Designing a minibinder against the endoribonuclease YbeY

The target was YbeY from an unclassified Desulfotomaculum, a member of a bacterial endoribonuclease family involved in ribosomal RNA maturation. Its binding site combined a partly hydrophobic sheet, a tyrosine-rich helix and neighbouring loops, one bearing several glutamates.

Target sequence: MPVYVSSFLEPGANNEEELVRVTVEAVREVLSWGKASDLAEVSVVFVSEEYIQYLNNLYRKVDSPTDVLAFAMQEGESLVSMEEELILGDVIIALAVAEKQSVEQGHSLEQEVACLVVHGVLHLLGHDHQTDEEETTMREIEKEILEKLGWNVA

Starting sequence of the 93-residue minibinder: SEEERDAARFERLEAQYERAKEEGNLIQAVHALQRMGRIALKTGDLEAVERLQEMLRELIEEFGEGSDQAMALAHLVIAMLEHEARKRKLERQ

Computed backbone of the complex, before any changes:
Amino acid sequence: MPVYVSSFLEPGANNEEELVRVTVEAVREVLSWGKASDLAEVSVVFVSEEYIQYLNNLYRKVDSPTDVLAFAMQEGESLVSMEEELILGDVIIALAVAEKQSVEQGHSLEQEVACLVVHGVLHLLGHDHQTDEEETTMREIEKEILEKLGWNVA
Amino acid sequence: SEEERDAARFERLEAQYERAKEEGNLIQAVHALQRMGRIALKTGDLEAVERLQEMLRELIEEFGEGSDQAMALAHLVIAMLEHEARKRKLERQ
Repeated sequence: MPVYVSSFLEPGANNEEELVRVTVEAVREVLSWGKASDLAEVSVVFVSEEYIQYLNNLYRKVDSPTDVLAFAMQEGESLVSMEEELILGDVIIALAVAEKQSVEQGHSLEQEVACLVVHGVLHLLGHDHQTDEEETTMREIEKEILEKLGWNVA
Repeated sequence: SEEERDAARFERLEAQYERAKEEGNLIQAVHALQRMGRIALKTGDLEAVERLQEMLRELIEEFGEGSDQAMALAHLVIAMLEHEARKRKLERQ
């Protein structure tokens, strides 16, 4: 399963390699849980708080920062005939927001990033939380996946 | 060879982009350009990267407010290509 991780962060961040590993493992665990095709492609992009605010305004018409955005691929027309290209979409994470949230939650940045990646990829797979039942189910799935990744979820 | 495979894939993606654009499937058009950009970055063809960014800007100008999702994704892809190209320039030092 191809997983692309990109970062708009400055080179030389001490945790960059670890964050990439955590991200890739989280994406693959969600895709495995969801029984996604071996050809499924996910892109994860780390951006600044200002940049995700810009994207949030363009996409959702909300001019404020957010921790994560997901751009799910719409499967309306299959003009791409090649069987090796099945993009599910993109997960965009504001690392500075994740850092603030990890401090507030009392866990590592790596755990917070894993949480946001799991949440975003579940959205790419078509999971939603519009109803209370859907939200509860999604939280249970997220907890299951995070525990398999080795994090202790309260 | 891997180079021949990359060139053939780039050409197929160009055709997919043109078809998607003609049919008004802007999300697919942007994703085709994104994938072409990955190939161009992999092969170090920074001129192709610059051309792909210009094509994305032209999509934004031509279709503007036509699809919020497609336009937000196009802006993201432009920024991703610029960032990755800058990283590869630093590696050549």

Every structure and binding effect described here was predicted by computation, not measured. Each variant was built on the running best and compared with it. Swaps always refer to the binder, and target residues are identified as such.

1. His31Leu+Met80His replaced a helix 2 histidine lying against target Met73 and Ile87, and a helix 4 methionine touching target Phe8 and Val45. The pair was expected to hurt binding severely. No reliable bound arrangement emerged, so the cause remained uncertain, although losing the ring at position 31 may have contributed.

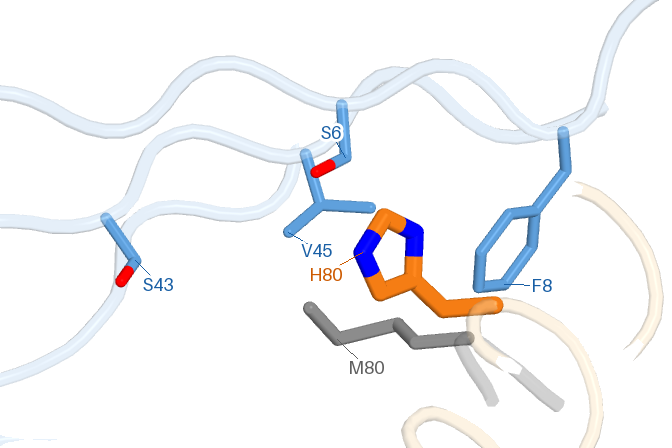
Met80His, with the old side chain in gray, the new one in orange, and target Ser6, Phe8, Ser43 and Val45 in blue. Here and below, any dashes link polar atoms that lie close in one sampled model; the description keeps to bonds found in a majority of the models.

2. Leu13Lys+Asp68Glu changed a helix 1 leucine without a steady partner and a helix 4 aspartate salt-bridged to target Lys61. Predicted binding was essentially unchanged. Lys13 paired with target Glu84, while Glu68 rested against target Tyr59 and Lys61 without the former salt bridge, so gain and loss may have cancelled.

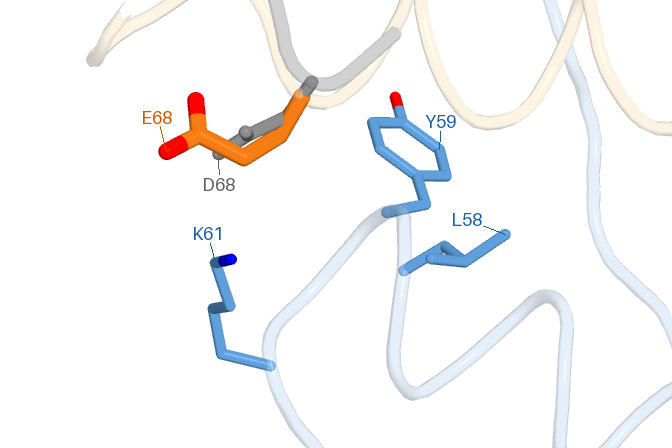
Asp68Glu beside target Leu58, Tyr59 and Lys61.

3. Leu13Ile+Leu76Gly altered the same helix 1 position and a helix 4 leucine nestled among target Phe8, Leu55 and Ile92. These swaps were expected to hurt greatly, and the binder could not be placed with confidence. Glycine was the likelier cause, since it removes a hydrophobic side chain and tends to destabilize helices.

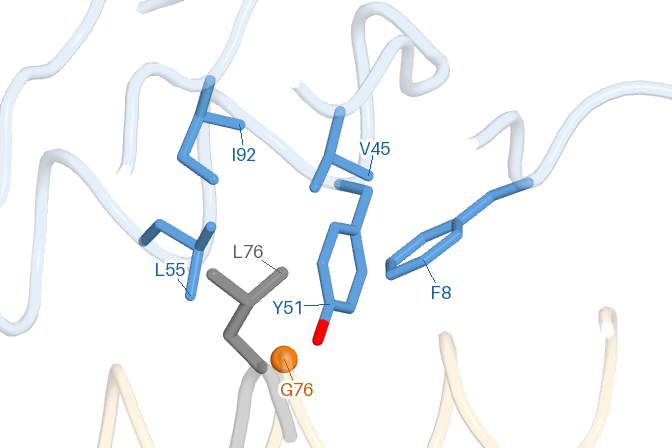
Leu76Gly among target Phe8, Val45, Tyr51, Leu55 and Ile92.

4. Ala70Lys+Ala72Leu enlarged two helix 4 alanines, the first lacking steady contact and the second touching target Leu58, Tyr59 and Phe71. The variant was expected to hurt binding badly. It gave no dependable complex to inspect, but leucine may have been too bulky for position 72.

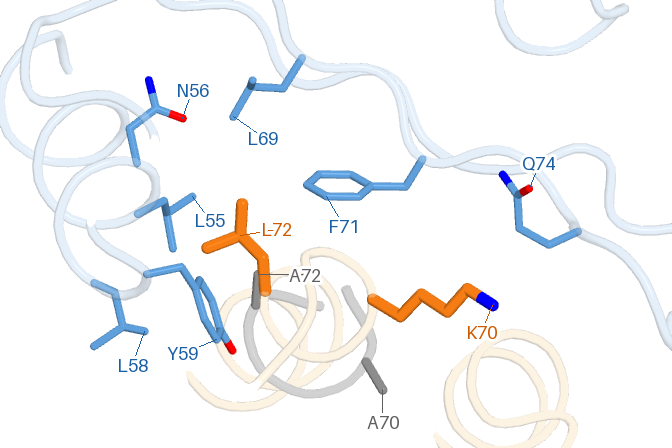
Ala70Lys+Ala72Leu near target Leu55, Leu58, Tyr59 and Phe71.

5. Gln28Lys+His75Leu replaced a helix 2 glutamine that grazed target Met73, Glu77 and Ser78, and a helix 4 histidine that hydrogen-bonded to target Tyr54 and touched target Leu58. Little change in binding was expected. Lys28 settled against target Met73 and Leu75 still touched target Tyr54, so new packing perhaps offset lost hydrogen bonding.

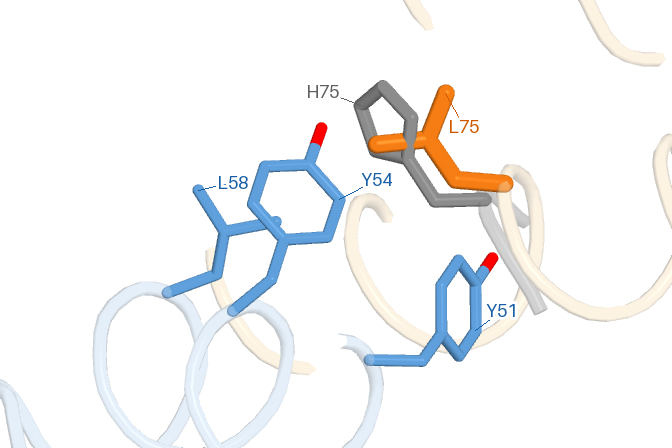
His75Leu beside target Tyr51, Tyr54 and Leu58.

6. Arg12Met+Leu73Ala exchanged a helix 1 arginine, which touched target Met82 and paired with target Glu84, and a helix 4 leucine that brushed target Asp90. Together they were expected to hurt. Met12 held no steady contact and Ala73 only grazed target Phe71, making the lost grip on the acidic loop a plausible cause.

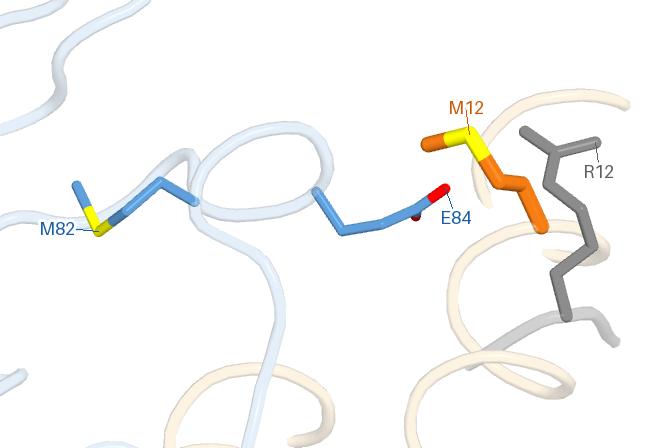
Arg12Met near target Met82 and Glu84.

7. His31Tyr+Met80Glu revisited the histidine against target Met73 and Ile87 and the methionine against target Phe8 and Val45. This combination was expected to help, and it replaced the starting design as the running best. Tyr31 kept the histidine's partners, reached target Val80 and hydrogen-bonded to target Asp90, while Glu80 still touched target Phe8. A ring tipped with a hydroxyl probably suited this mixed surface, though neither swap was tested alone.

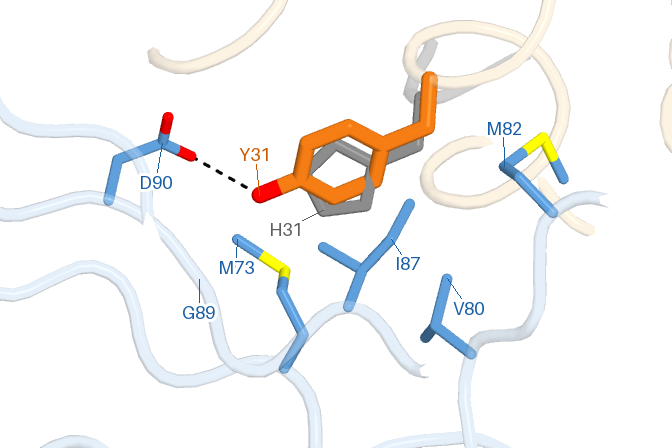
His31Tyr among target Met73, Val80, Ile87 and Asp90.

8. Tyr31Gln+Leu76Met replaced that tyrosine and the leucine then touching target Phe8, Phe71, Asp90 and Ile92. The change was expected to hurt. Gln31 kept the hydrogen bond to target Asp90 but lost target Met73 and Val80, Met76 reached target Val45, Tyr51 and Leu55, and the binder shifted. The hydrogen bond may have been insufficient without the ring's packing.

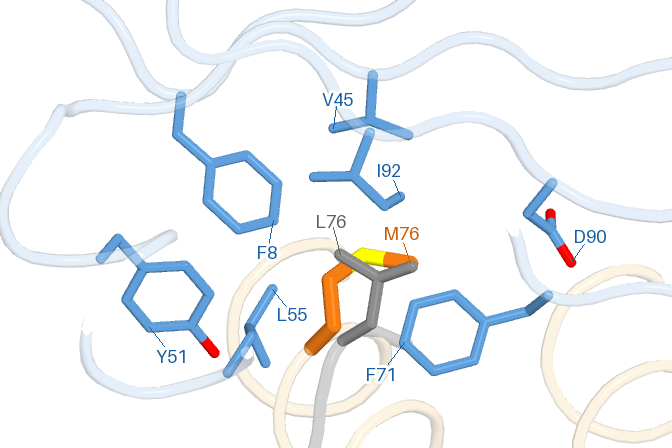
Leu76Met among target Phe8, Val45, Tyr51, Leu55 and Ile92.

9. Gln16Glu+Gln34Arg placed charges at a helix 1 glutamine touching target Met82 and a helix 2 glutamine with no steady partner. Expected to help, both swaps were carried forward into a new running best. Arg34 formed a salt bridge with target Asp90, Glu16 only skimmed target Leu79 and Val80, and binder Arg9 moved from target Glu83 to target Glu84 and Glu85. Better charge pairing was the likely reason.

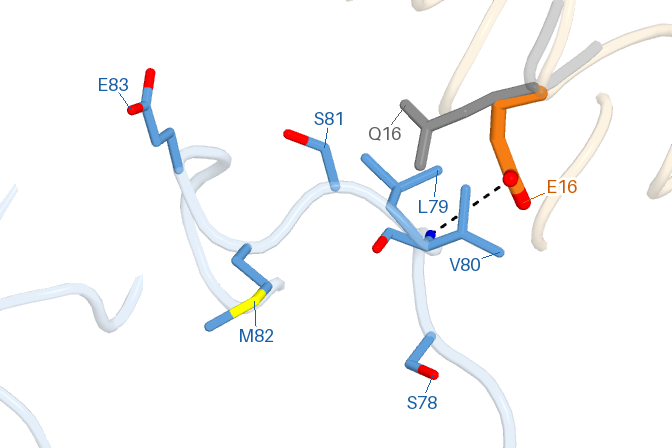
Gln16Glu near target Leu79, Val80 and Met82.

10. Glu18Phe+His83Asn changed a helix 1 glutamate without lasting target contact and a helix 4 histidine resting on target Phe8. The swaps were expected neither to help nor to hurt appreciably. Phe18 found no partner and Asn83 maintained the histidine's contact, suggesting some tolerance at both positions.

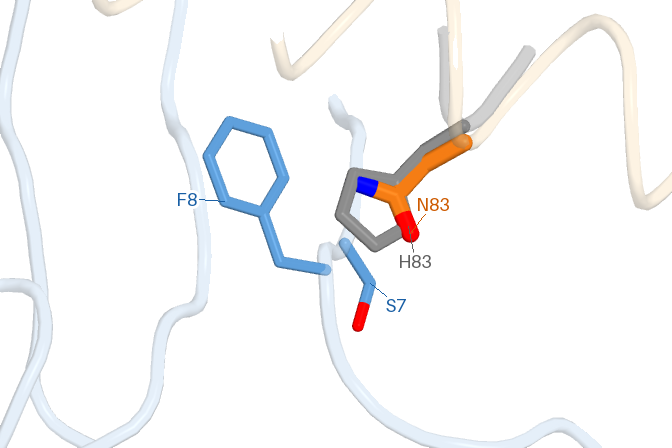
His83Asn beside target Ser7 and Phe8.

11. Arg9Glu+Arg35Gln replaced arginines in helices 1 and 2, both salt-bridged to target Glu84 and Glu85, with Arg35 also pairing with target Glu41. This variant was expected to hurt binding. Glu9 had no steady contact, and Gln35 retained only packing against target Ile87. Reversing one positive charge and removing another probably reduced attraction to this acidic region.

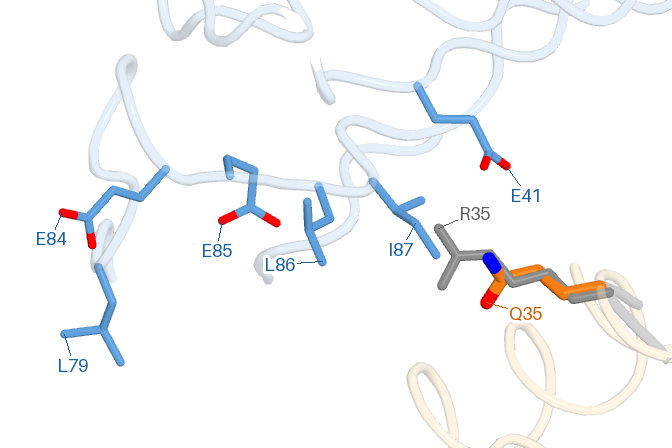
Arg35Gln among target Glu41, Glu84, Glu85 and Ile87.

12. Glu16Phe+Glu80Met exchanged one glutamate that skimmed target Leu79 and Val80 and another that now hydrogen-bonded to target Ser6 while touching target Phe8. The pair was expected to hurt. Phe16 lay against target Leu79 and Met82, and Met80 against target Phe8 and Val45. The added hydrophobic contact apparently failed to repay polar losses, including the bond to target Ser6 and the bridge from binder Arg9 to target Glu85.

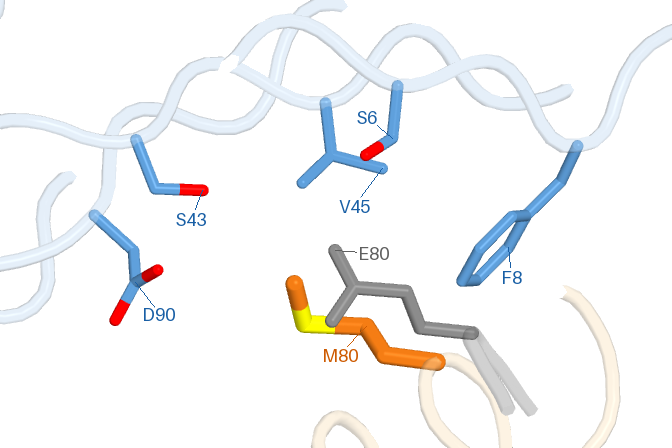
Glu80Met near target Ser6, Phe8 and Val45.

13. Tyr31Gln+Ala72Leu altered the tyrosine contacting target Met73, Ile87 and Asp90, and the alanine against target Tyr59 and Phe71. It was expected to hurt severely. Gln31 kept only target Ile87. Leu72 added target Leu58, but binder His75 lost that contact and its hydrogen bond to target Tyr54, suggesting crowding. Both swaps had appeared in earlier unfavorable variants, although never alone.

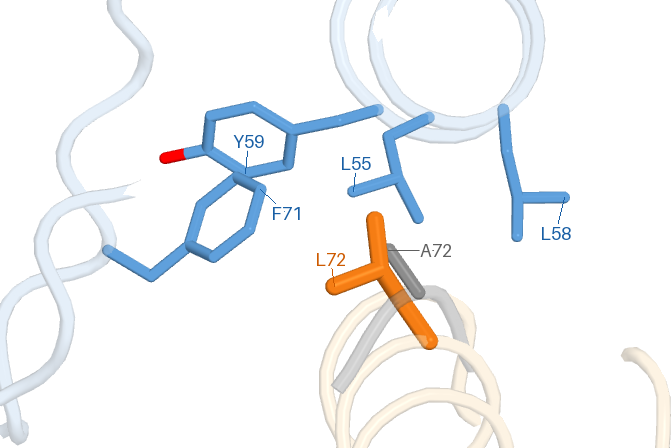
Ala72Leu among target Leu55, Leu58, Tyr59 and Phe71.

14. Arg19Asn+Gln28Arg replaced a helix 1 arginine that brushed target Val80 and the glutamine now touching target Glu77 and hydrogen-bonding to the backbone of target Ser78. Expected binding stayed about level. Asn19 had no steady partner, while Arg28 leaned on target Met73, perhaps compensating for polar contacts lost there and elsewhere.

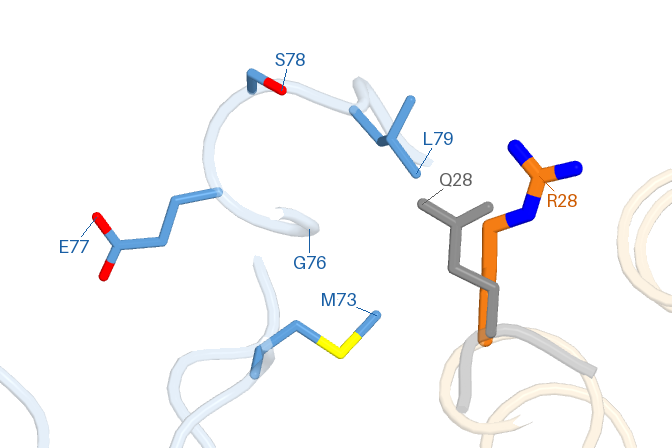
Gln28Arg near target Met73, Glu77 and Ser78.

15. Arg38His+Ala79Gln changed a helix 2 arginine engaging target Tyr4, Glu41 and Ser43, and a helix 4 alanine against target Phe8 and Tyr51. These swaps were expected to hurt. His38 still touched target Tyr4 but lost the salt bridge to target Glu41 and the hydrogen bond to target Ser43, plausibly because histidine is shorter and mostly neutral. Gln79 kept the alanine's partners, but its bulk may explain why binder His75 and Leu76 lost contacts.

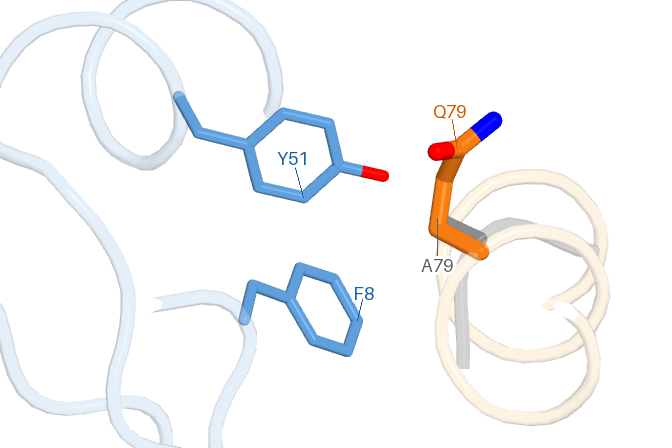
Ala79Gln beside target Phe8 and Tyr51.

The best design overall was variant 9, which carried Gln16Glu+His31Tyr+Gln34Arg+Met80Glu. It was predicted to bind far better than the starting design, with a confidently modelled interface.

Final sequence: SEEERDAARFERLEAEYERAKEEGNLIQAVYALRRMGRIALKTGDLEAVERLQEMLRELIEEFGEGSDQAMALAHLVIAELEHEARKRKLERQ

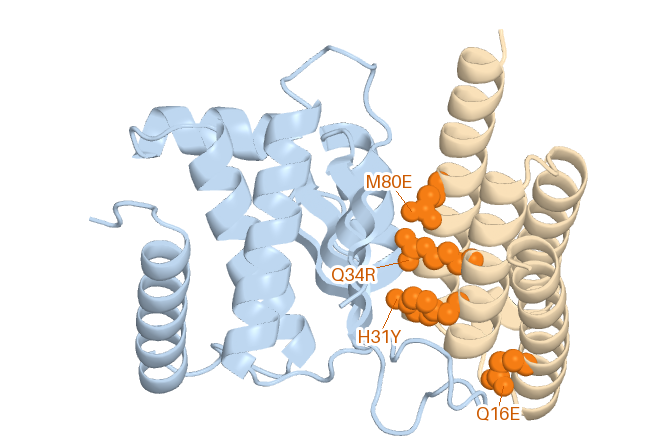
The final complex, with the target in pale blue, the binder in pale orange, and the side chains of Gln16Glu+His31Tyr+Gln34Arg+Met80Glu as orange spheres.

Because swaps came in pairs, the preferences of single positions remained inferences. The predictions favored an interface carried by binder helices 2 and 4. On helix 2, they favored tyrosine at position 31, packing against target Met73 and Ile87 while hydrogen-bonding to target Asp90. Arginines at 34, 35 and 38, joined by Arg9 on helix 1, complemented target Glu41, Glu84, Glu85 and Asp90. On helix 4, they favored leucine at 76 in the hydrophobic patch around target Phe8 and Ile92, small side chains at 72 and 79, and glutamate at 80 near target Ser6. Binder positions 28, 68, 75 and 83 tolerated the alternatives tried. The predictions argued against enlarging Ala72, placing glycine at 76, giving up the ring at 31, or removing the arginines that paired with the target's acidic side chains.